Designing an antibody Fv against a bacterial metal-sulfur cluster assembly factor

Target, the metal-sulfur cluster assembly factor: MDERVLDALREVIDPETGLDIVSMGLVYGAEVDGDGVRVRLTMTSAACPMGDEIVEEAEAVLARVFHDRARVDVELVWDPPWTPERMTDEARAFFGWEGE

Starting Fv, numbered sequentially along each chain: VH: EVKLLESGGGLVQPGGSQKLSCAASGFDFSIAMMSWVRQAPGKGLEWIGEIISIGGKINYTPSLKDKFIISRDNAKNTLYLQMSKVRSEDTALYYCARSSAYGMSYWGQGTTLTVSS VL: DIVMTQAAFSNPVTLGTSASISCRSSKSVNLDSPLVPFYWYLQKPGQSPQLLIYQLTKLASGVPDRFSSSGSGTDFTLRISRVEAEDVGVYYCAQRDKGVTTFGGGTKLEIK

The two are predicted to dock like this:
Amino acid sequence: MDERVLDALREVIDPETGLDIVSMGLVYGAEVDGDGVRVRLTMTSAACPMGDEIVEEAEAVLARVFHDRARVDVELVWDPPWTPERMTDEARAFFGWEGE
Amino acid sequence: EVKLLESGGGLVQPGGSQKLSCAASGFDFSIAMMSWVRQAPGKGLEWIGEIISIGGKINYTPSLKDKFIISRDNAKNTLYLQMSKVRSEDTALYYCARSSAYGMSYWGQGTTLTVSS
Amino acid sequence: DIVMTQAAFSNPVTLGTSASISCRSSKSVNLDSPLVPFYWYLQKPGQSPQLLIYQLTKLASGVPDRFSSSGSGTDFTLRISRVEAEDVGVYYCAQRDKGVTTFGGGTKLEIK
């Protein structure tokens, strides 16, 4: 995944936990492709009502950071389903997943 | 406006059971992390545990794990604390709080449990 | 088990002067983590606790900038410049470790 795109997405906060979406493992794809930026996001479950708001926030952050690109595409995806194992090690430890 | 209201306290005999409730409003309860904290009379704060929306994860202070069960009902916007085999040491003011990585930012007023012999 | 140690009382202070409240942890807090798991809470007389500081140094919403916090490893200090009457209460430090939050015993701020 493109590191500049991931760094920008760290500004997007999951309102459930207060962590950024990168630390939560919600970013499934992050590429710079020609003159566009393409991101694939998931949520912790398909029932999460915050999906549209998080997509909108990600679009706004990416449009600002990559203002020199013609396109910013952010898509919600559901496969594979998210699991806590997708969190960073620090995030899992903070919430108590480490040592289970 | 975030509001948390605890209830279900009162007088309980030693060895008994009690279930406390925390009614939540002013935020999306279904995605929130929620905590219980107690304060014995004249004493400091003691963290009991929290329930995280993700994966149904529940964390407890290890020494309290066998005494308490935390649960939630998202349809009723209500957090619960179930206590069993209560002792005089469980006499306290019980707070619920909305928590996150930023800490416990919103607290209720508390409900008092009194365990009398 | 983690123990957070605070003196039960601060040194009494005159209104308008500075106060310091110390906290010592039995386990070092990882300050290199982006999720620095150290907090300060205030409980004013007759009130519920309120969050003052998160991530060791960051002020919670609505907390005035005369509050500050610093520390290293196991030793932490909350400083209050220009103490006001509304600052009276009990100050608790807290650490989160492996999903468990531990409070200090609390330090009561006293005004001369």
């Amino acid at each position: 995944m493109d590191e500049r795109v991931l760094d920008a997405l760290r500004e997007v906060i999951d309102p459930e936990t207060g962590l950024d979406i990168v630390s939560m493992g919600l970013v499934y794809g992050a590429e710079v492709d020609g003159d566009g930026v393409r991101v694939r996001l998931t949520m912790t479950s398909a029932a999460c009502p915050m999906g549209d708001e998080i997509v909108e926030e990600a679009e706004a952050v990416l449009a600002r950071v990559f203002h020199d690109r013609a396109r910013v595409d952010v898509e919600l995806v559901w496969d594979p389903p998210w699991t806590p194992e997708r969190m960073t090690d620090e995030a899992r430890a903070f919430f108590g997943w480490e040592g289970e | 406006e975030v509001k948390l209201l605890e209830s279900g306290g009162g007088l309980v005999q030693p060895g008994g059971s009690q279930k406390l409730s925390c009614a939540a409003s002013g935020f999306d309860f279904s995605i929130a992390m929620m905590s219980w904290v107690r304060q014995a009379p004249g004493k400091g704060l003691e963290w009991i545990g929290e329930i995280i929306s993700i994966g149904g994860k529940i964390n407890y202070t290890p020494s309290l794990k066998d005494k308490f069960i935390i649960s939630r009902d998202n349809a009723k916007n209500t957090l619960y604390l179930q206590m069993s085999k209560v002792r005089s040491e469980d006499t306290a003011l019980y707070y619920c709080a909305r928590s996150s990585a930023y800490g416990m930012s919103y607290w209720g007023q508390g409900t008092t449990l009194t365990v009398s012999s | 088990d983690i123990v957070m140690t605070q003196a039960a009382f601060s040194n009494p202070v005159t209104l308008g002067t500075s106060a310091s409240i110390s906290c010592r942890s039995s386990k070092s807090v990882n300050l290199d983590s982006p999720l620095v798991p150290f907090y300060w809470y205030l409980q004013k007389p007759g009130q519920s606790p309120q969050l003052l500081i998160y991530q060791l140094t960051k002020l919670a919403s609505g907390v005035p900038d005369r509050f500050s916090s610093s520390g290293s490893g196991t030793d932490f200090t909350l400083r209050i410049s220009r103490v006001e009457a509304e600052d009276v209460g009990v100050y608790y430090c807290a650490q989160r470790d492996k999903g468990v939050t531990t409070f200090g015993g609390g330090t009561k701020l006293e005004i001369k």

The structures and all effects on binding described here are a model's predictions, presumably sensible but not measured.

1. Q: VH Ala32, in CDR-H1, has no steady contact with the target. What happens if it becomes Tyr?

A: The design ranks about the same, so the starting Fv remains the baseline. The tyrosine only grazes the target's Pro15 and Glu16, probably burying too little of its ring to matter.

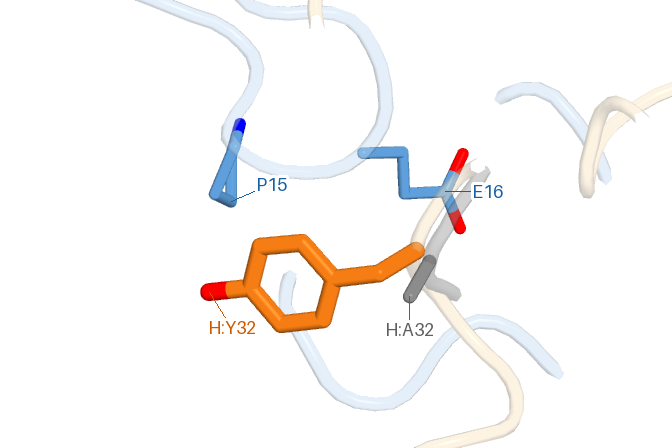
VH Ala32 to Tyr near target Pro15 and Glu16, with the old side chain gray, the new one orange and target residues blue. In every panel, a dashed line is a polar contact in that particular model; the description keeps to bonds found in a majority of the models.

2. Q: VL Gly99, in CDR-L3, makes a backbone-to-backbone hydrogen bond with the target's Phe94. How does Gly99 to Leu fare?

A: It ranks far worse and is dropped. The model finds no reliable bound arrangement, so there are no new contacts to inspect. Such a close backbone approach may leave little room for a side chain, or require a conformation that suits glycine.

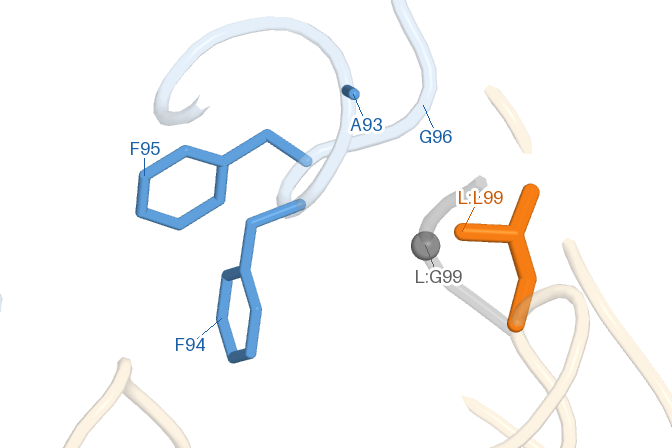
VL Gly99 to Leu, with target Ala93, Phe94, Phe95 and Gly96.

3. Q: VH Ser53 in CDR-H2 brushes the target's Glu16, and VH Tyr102 in CDR-H3 brushes its Ile13 and Gly18. What follows from Ser53 to Asn together with Tyr102 to Ile?

A: The ranking hardly moves, and neither replacement is kept. Asn53 has no steady contact, while Ile102 rests against target Gly18. Both changes may be too peripheral to count, or their effects may cancel.

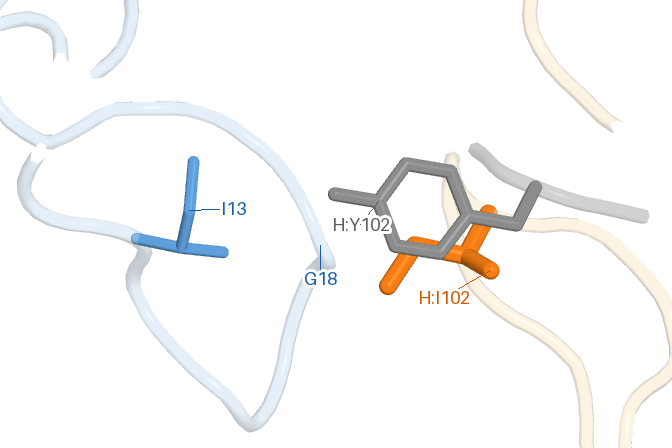
VH Tyr102 to Ile, with target Ile13 and Gly18.

4. Q: VH Lys57, in CDR-H2, lies against the target's Gly96 and Trp97. What does Lys57 to Trp do?

A: This design ranks level with the baseline, which stays. The new ring meets target Pro84 and Trp97. VH Ile52 shifts from target Phe95 to Trp97, VL Arg96 picks up Phe95, and VH Ile31 loses target Glu16. It looks like an exchange of contacts with no net benefit.

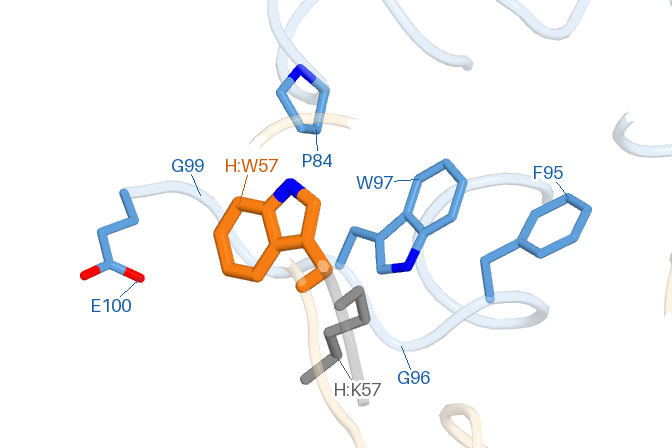
VH Lys57 to Trp, with target Pro84, Phe95, Gly96 and Trp97.

5. Q: In CDR-L1, VL Pro34 touches the target's Glu90, and VL Leu35 sits against its Leu19 and Phe94. What about Pro34 to Arg with Leu35 to Ile?

A: The pair ranks better and becomes the baseline. Ile35 keeps target Leu19 and Phe94 and adds Glu90 and Ala91, and both new residues hydrogen-bond to Glu90 through their backbones. Arg34 also lies against target Arg10, despite their like charges. Unlike proline, arginine has a backbone NH to donate, which may help seat the loop, but this design cannot divide the credit between the replacements.

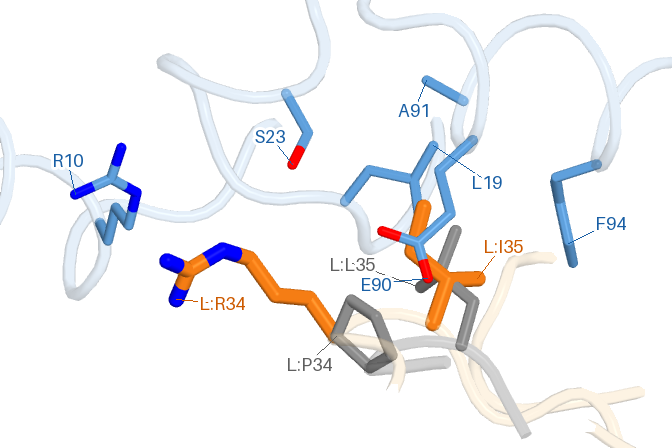
VL Pro34 to Arg and Leu35 to Ile, with target Arg10, Leu19, Glu90, Ala91 and Phe94.

6. Q: VH Lys57 still rests on the target's Gly96 and Trp97. How does Lys57 to Leu compare?

A: It ranks neither better nor worse, and lysine stays. The leucine contacts target Phe95 instead, apparently trading one modest contact surface for another.

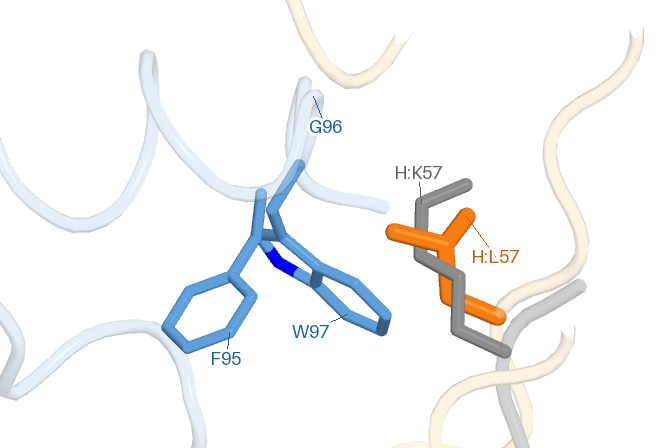
VH Lys57 to Leu, with target Phe95, Gly96 and Trp97.

7. Q: In this baseline, VH Tyr102 leans on the target's Gly18. What comes of Tyr102 to Thr?

A: The design ranks much as before and is not adopted. Threonine scarcely reaches Gly18, which suggests that the aromatic ring contributes little here.

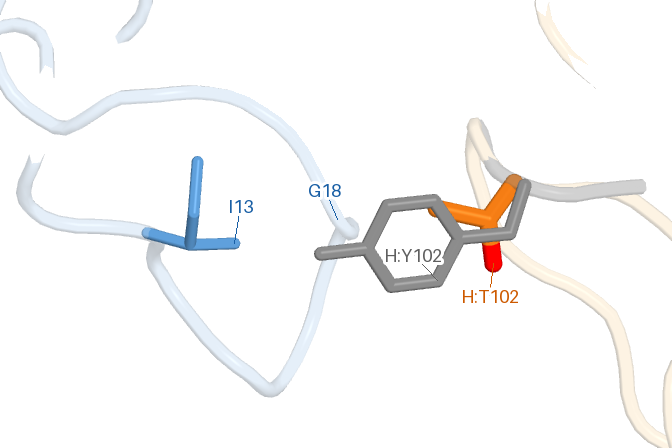
VH Tyr102 to Thr, with target Ile13 and Gly18.

8. Q: VH Ser53 now hydrogen-bonds to the target's Glu16, and VH Ile54 nestles against its Thr44 and Trp82. What if both become Gly?

A: The result ranks worse, so both original residues stay. The glycines merely skim Glu16, although VH Ile52 gains target Trp97. The lost hydrogen bond, the lost nonpolar packing and a floppier CDR-H2 could each contribute.

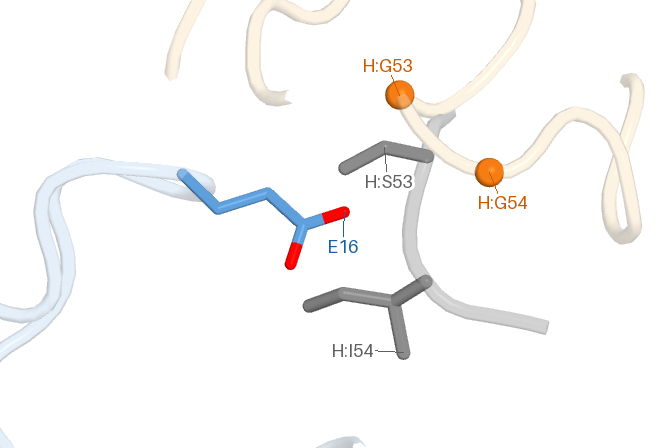
VH Ser53 to Gly and Ile54 to Gly near target Glu16, with the old binder laid onto the new pose.

9. Q: VH Ser100, in CDR-H3, lightly touches the target's Glu16, Thr17, Gly18 and Phe94. VL Arg34 lies against target Arg10 and makes a backbone hydrogen bond to Glu90. What is the effect of Ser100 to Gly with Arg34 to Pro?

A: This ranks worse, and the baseline holds. Gly100 just brushes target Thr17 and Phe94, and Pro34 has no steady contact, though VH Ile54 gains target Trp97. The decline fits a useful role for Arg34, but the new glycine could also be responsible.

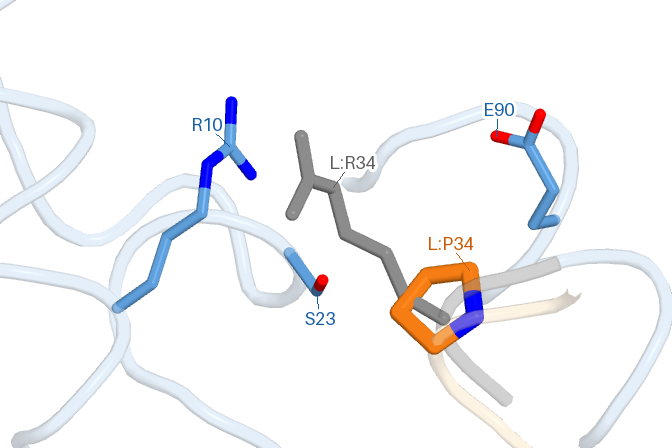
VL Arg34 to Pro, with target Arg10, Ser23 and Glu90.

10. Q: VH Ala32 still lacks a steady contact. How does Ala32 to Tyr fare on the present baseline?

A: Once more the ranking is essentially unchanged, and alanine stays. The ring again grazes target Pro15 and Glu16. A salt bridge appears elsewhere, between VL Arg34 and target Asp20, without any evident benefit.

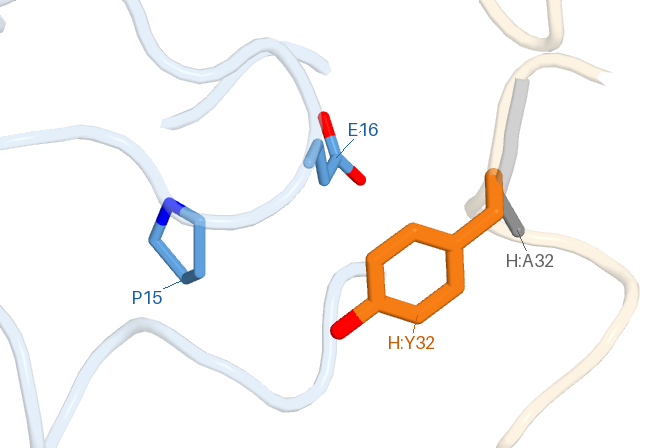
VH Ala32 to Tyr, with target Pro15 and Glu16.

11. Q: VH Gly55, in CDR-H2, makes no steady contact with the target. What does Gly55 to Leu bring?

A: It ranks better and is carried forward. Leu55 settles against the target's Pro84, Phe95 and Trp97, and covering this nonpolar patch is the likely source of the gain. Elsewhere, VH Arg98 forms a salt bridge with target Glu16, while VH Ile54 loses target Trp82.

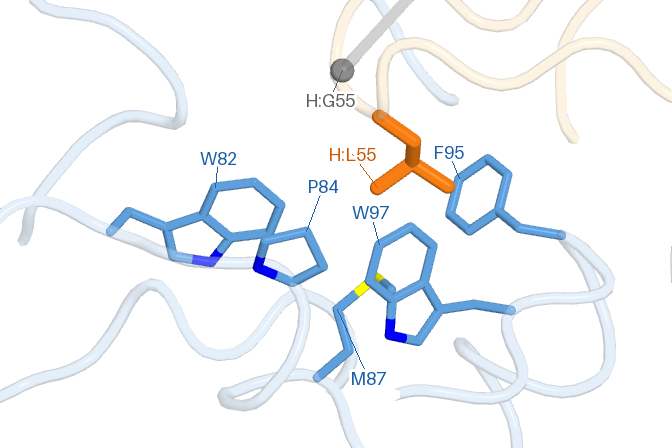
VH Gly55 to Leu, with target Trp82, Pro84, Met87, Phe95 and Trp97.

12. Q: In CDR-H1, VH Asp28 skims the target's Pro49, and VH Ile31 rests on its Glu16. Where do Asp28 to Gly and Ile31 to Val leave the design?

A: It ranks about even with the baseline, and neither is kept. Gly28 has no steady contact, Val31 still reaches Glu16, and VH Lys57 gains a hydrogen bond to the backbone of target Gly96. Valine seems able to do much the same job as isoleucine here.

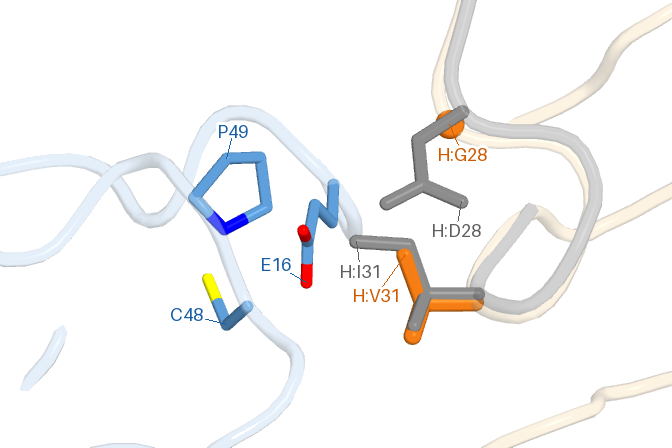
VH Asp28 to Gly and Ile31 to Val, with target Glu16, Cys48 and Pro49.

13. Q: VH Ile54 sits against the target's Thr44. What happens with Ile54 to Leu, its isomer?

A: The design ranks worse, so isoleucine remains. Leu54 leaves Thr44 for target Glu16 and Cys48, and VL Pro37 gains target Phe94. Since the two side chains are equal in size and similarly nonpolar, shape probably matters: isoleucine branches nearer the backbone and may fit this spot more closely.

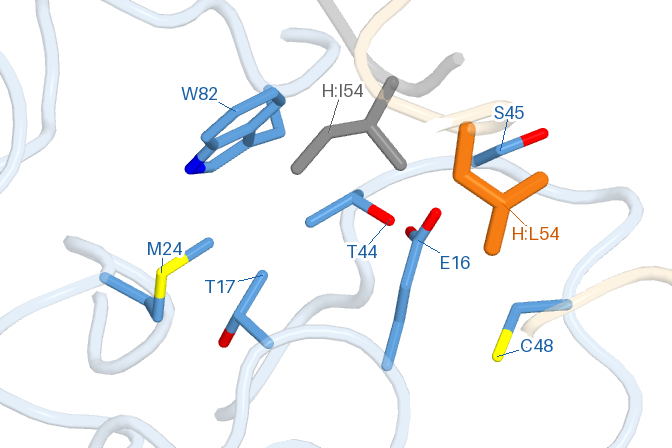
VH Ile54 to Leu, with target Glu16, Thr44, Cys48 and Trp82.

14. Q: VH Ala101, in CDR-H3, makes a backbone-to-backbone hydrogen bond with the target's Thr17 and touches its Gly18, Leu19 and Phe94. VL Ile35 contacts target Leu19, Glu90, Ala91 and Phe94. How do Ala101 to Ile and Ile35 to Val fare together?

A: They rank far worse and are discarded. Ile101 keeps alanine's contacts, but Val35 retains only Phe94. VH Ile31 gains target Pro49 and Met50, VH Ile54 moves from Thr44 to Cys48, VH Leu55 loses Pro84, and VL Arg34 loses Arg10. Such widespread change suggests that the Fv has shifted. Crowding at VH 101, reduced packing at VL 35, or both could explain it.

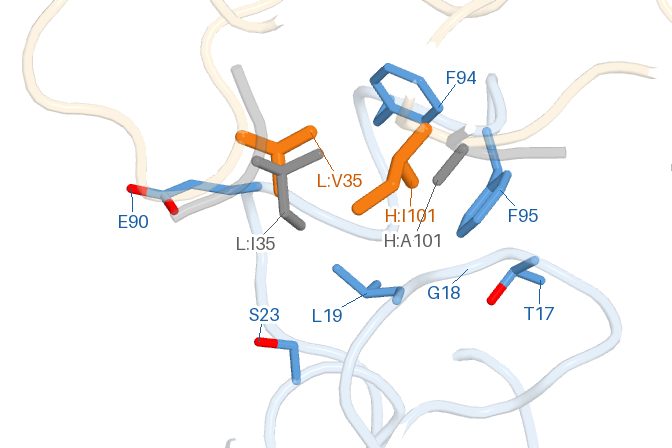
VH Ala101 to Ile and VL Ile35 to Val, with target Thr17, Gly18, Leu19, Glu90 and Phe94.

15. Q: VH Lys57 lies against the target's Gly96 and Trp97. What does Lys57 to Leu do now that VH Leu55 is present?

A: This time it ranks better, giving a new baseline. Leu57 rests on target Trp97, whereas in design 6 it met Phe95 and made no difference. The two leucines may form a joint nonpolar surface around Trp97, though the contacts alone do not establish this. A neutral replacement can be worth retrying once a neighbor changes.

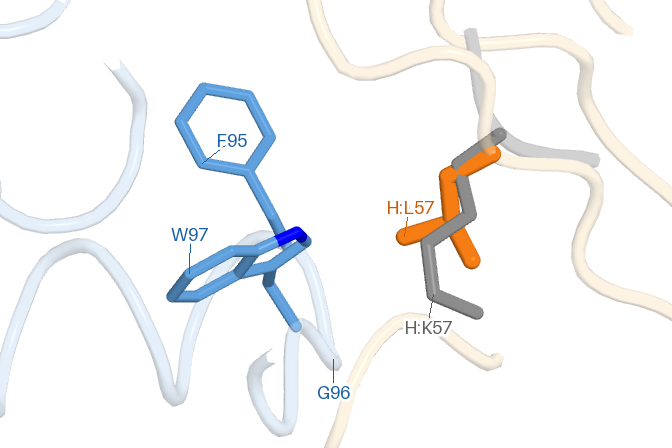
VH Lys57 to Leu, with target Phe95, Gly96 and Trp97.

16. Q: VH Ser100 contacts the target's Thr17, and VL Gly99 has its backbone hydrogen bond to target Phe94. What results from Ser100 to Tyr with Gly99 to Asp?

A: The combination ranks worse and is set aside. Tyr100 spreads over target Glu16, Thr17 and Gly18, and VH Arg98 gains a hydrogen bond to the Glu16 backbone. However, Asp99 loses the bond to Phe94 and only grazes target Phe95 and Gly96, while VH Asn59 loses its bond to the Phe95 backbone. Given design 2, removing the glycine is the likelier cause, but Tyr100 is not tested alone.

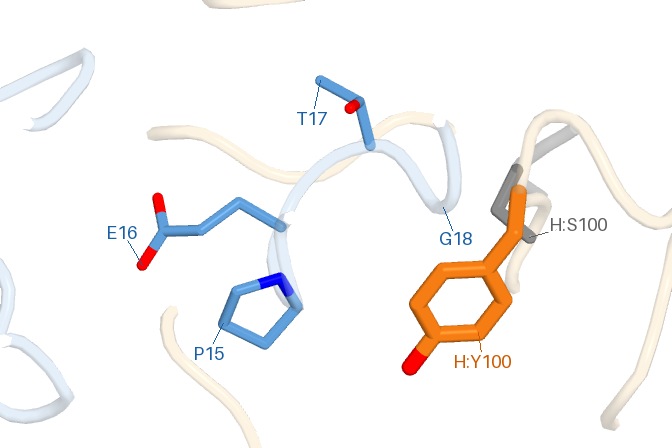
VH Ser100 to Tyr, with target Pro15, Glu16, Thr17 and Gly18.

17. Q: VH Leu55 now touches the target's Pro84, Met87, Phe95 and Trp97. How does Leu55 to Lys compare?

A: Lysine ranks worse, so leucine stays. It keeps Pro84 and Trp97 but loses Met87 and Phe95, and new contacts of VH Ile54 with target Trp82 and VL Pro37 with target Phe94 do not make up for it. A slender, charged side chain probably fills this nonpolar patch less well.

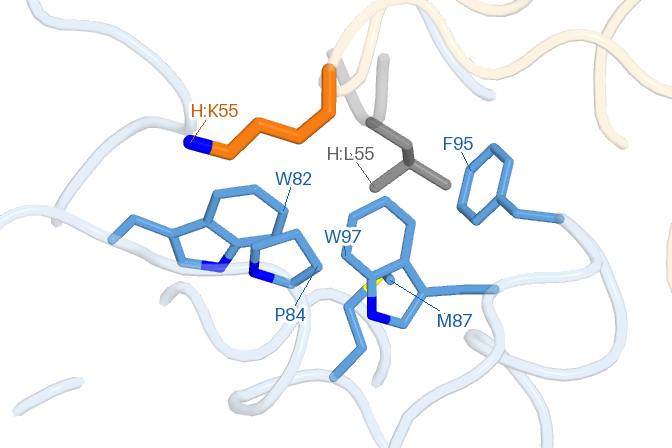
VH Leu55 to Lys, with target Trp82, Pro84, Met87, Phe95 and Trp97.

18. Q: With VH Leu55 against those same target residues, what about Leu55 to Tyr?

A: This also ranks worse and is not kept. Tyr55 likewise holds Pro84 and Trp97 while losing Met87 and Phe95, and VH Ile31 gains target Pro49. Since an uncharged ring loses the same contacts as lysine, the site seems to favor leucine's compact, branched shape as well as its nonpolar character.

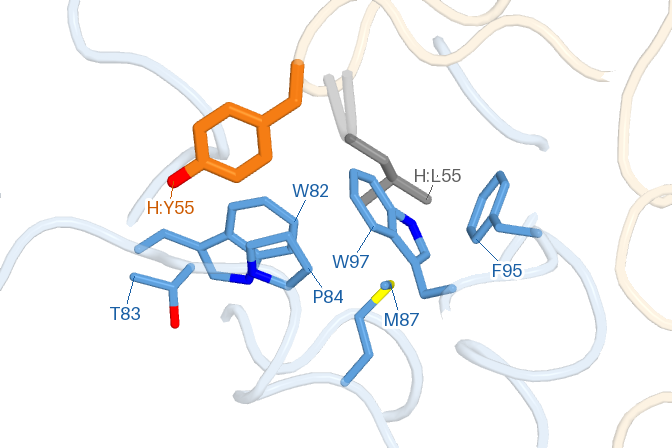
VH Leu55 to Tyr, with target Trp82, Pro84, Met87, Phe95 and Trp97.

The best overall is design 15, which carries VL Pro34 to Arg, VL Leu35 to Ile, VH Gly55 to Leu and VH Lys57 to Leu. It ranks far better than the starting Fv, and its interface is predicted with confidence.

Its sequence is: VH: EVKLLESGGGLVQPGGSQKLSCAASGFDFSIAMMSWVRQAPGKGLEWIGEIISILGLINYTPSLKDKFIISRDNAKNTLYLQMSKVRSEDTALYYCARSSAYGMSYWGQGTTLTVSS VL: DIVMTQAAFSNPVTLGTSASISCRSSKSVNLDSRIVPFYWYLQKPGQSPQLLIYQLTKLASGVPDRFSSSGSGTDFTLRISRVEAEDVGVYYCAQRDKGVTTFGGGTKLEIK

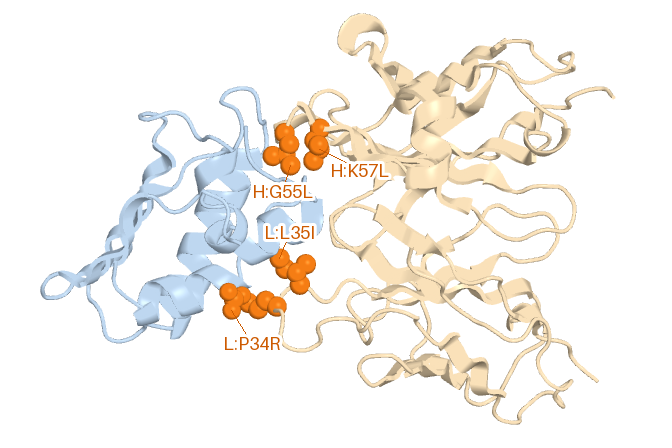
The whole final complex, with the target pale blue, the binder pale orange and the side chains that differ from the start as orange spheres.

So what does this target want from a binder? The predictions favor nonpolar cover for its Phe94, Phe95 and Trp97, held in place by hydrogen bonds to its backbone. VH Leu55 fills the patch formed by target Pro84, Met87, Phe95 and Trp97, and with it present, leucine is also preferred to lysine at VH 57. VH Met33 and Ile52 add cover for Phe95. VL Ile35, favored together with VL Arg34, lies against target Leu19, Glu90 and Phe94.

The hydrogen bonds to preserve run from VL Gly99 and Arg96 to target Phe94, from VH Asn59 to target Phe95, and from VH Ala101 to target Thr17. The predictions favor glycine at VL 99, isoleucine at VH 54 and, less certainly, a small residue at VH 101.

They count against leucine at VL 99, lysine or tyrosine at VH 55, leucine at VH 54, glycines at both VH 53 and 54, and VH Ile101 paired with VL Val35. The replacements tried at VH 28, 31, 32 and 102, which meet the target lightly or not at all, make little difference to predicted binding.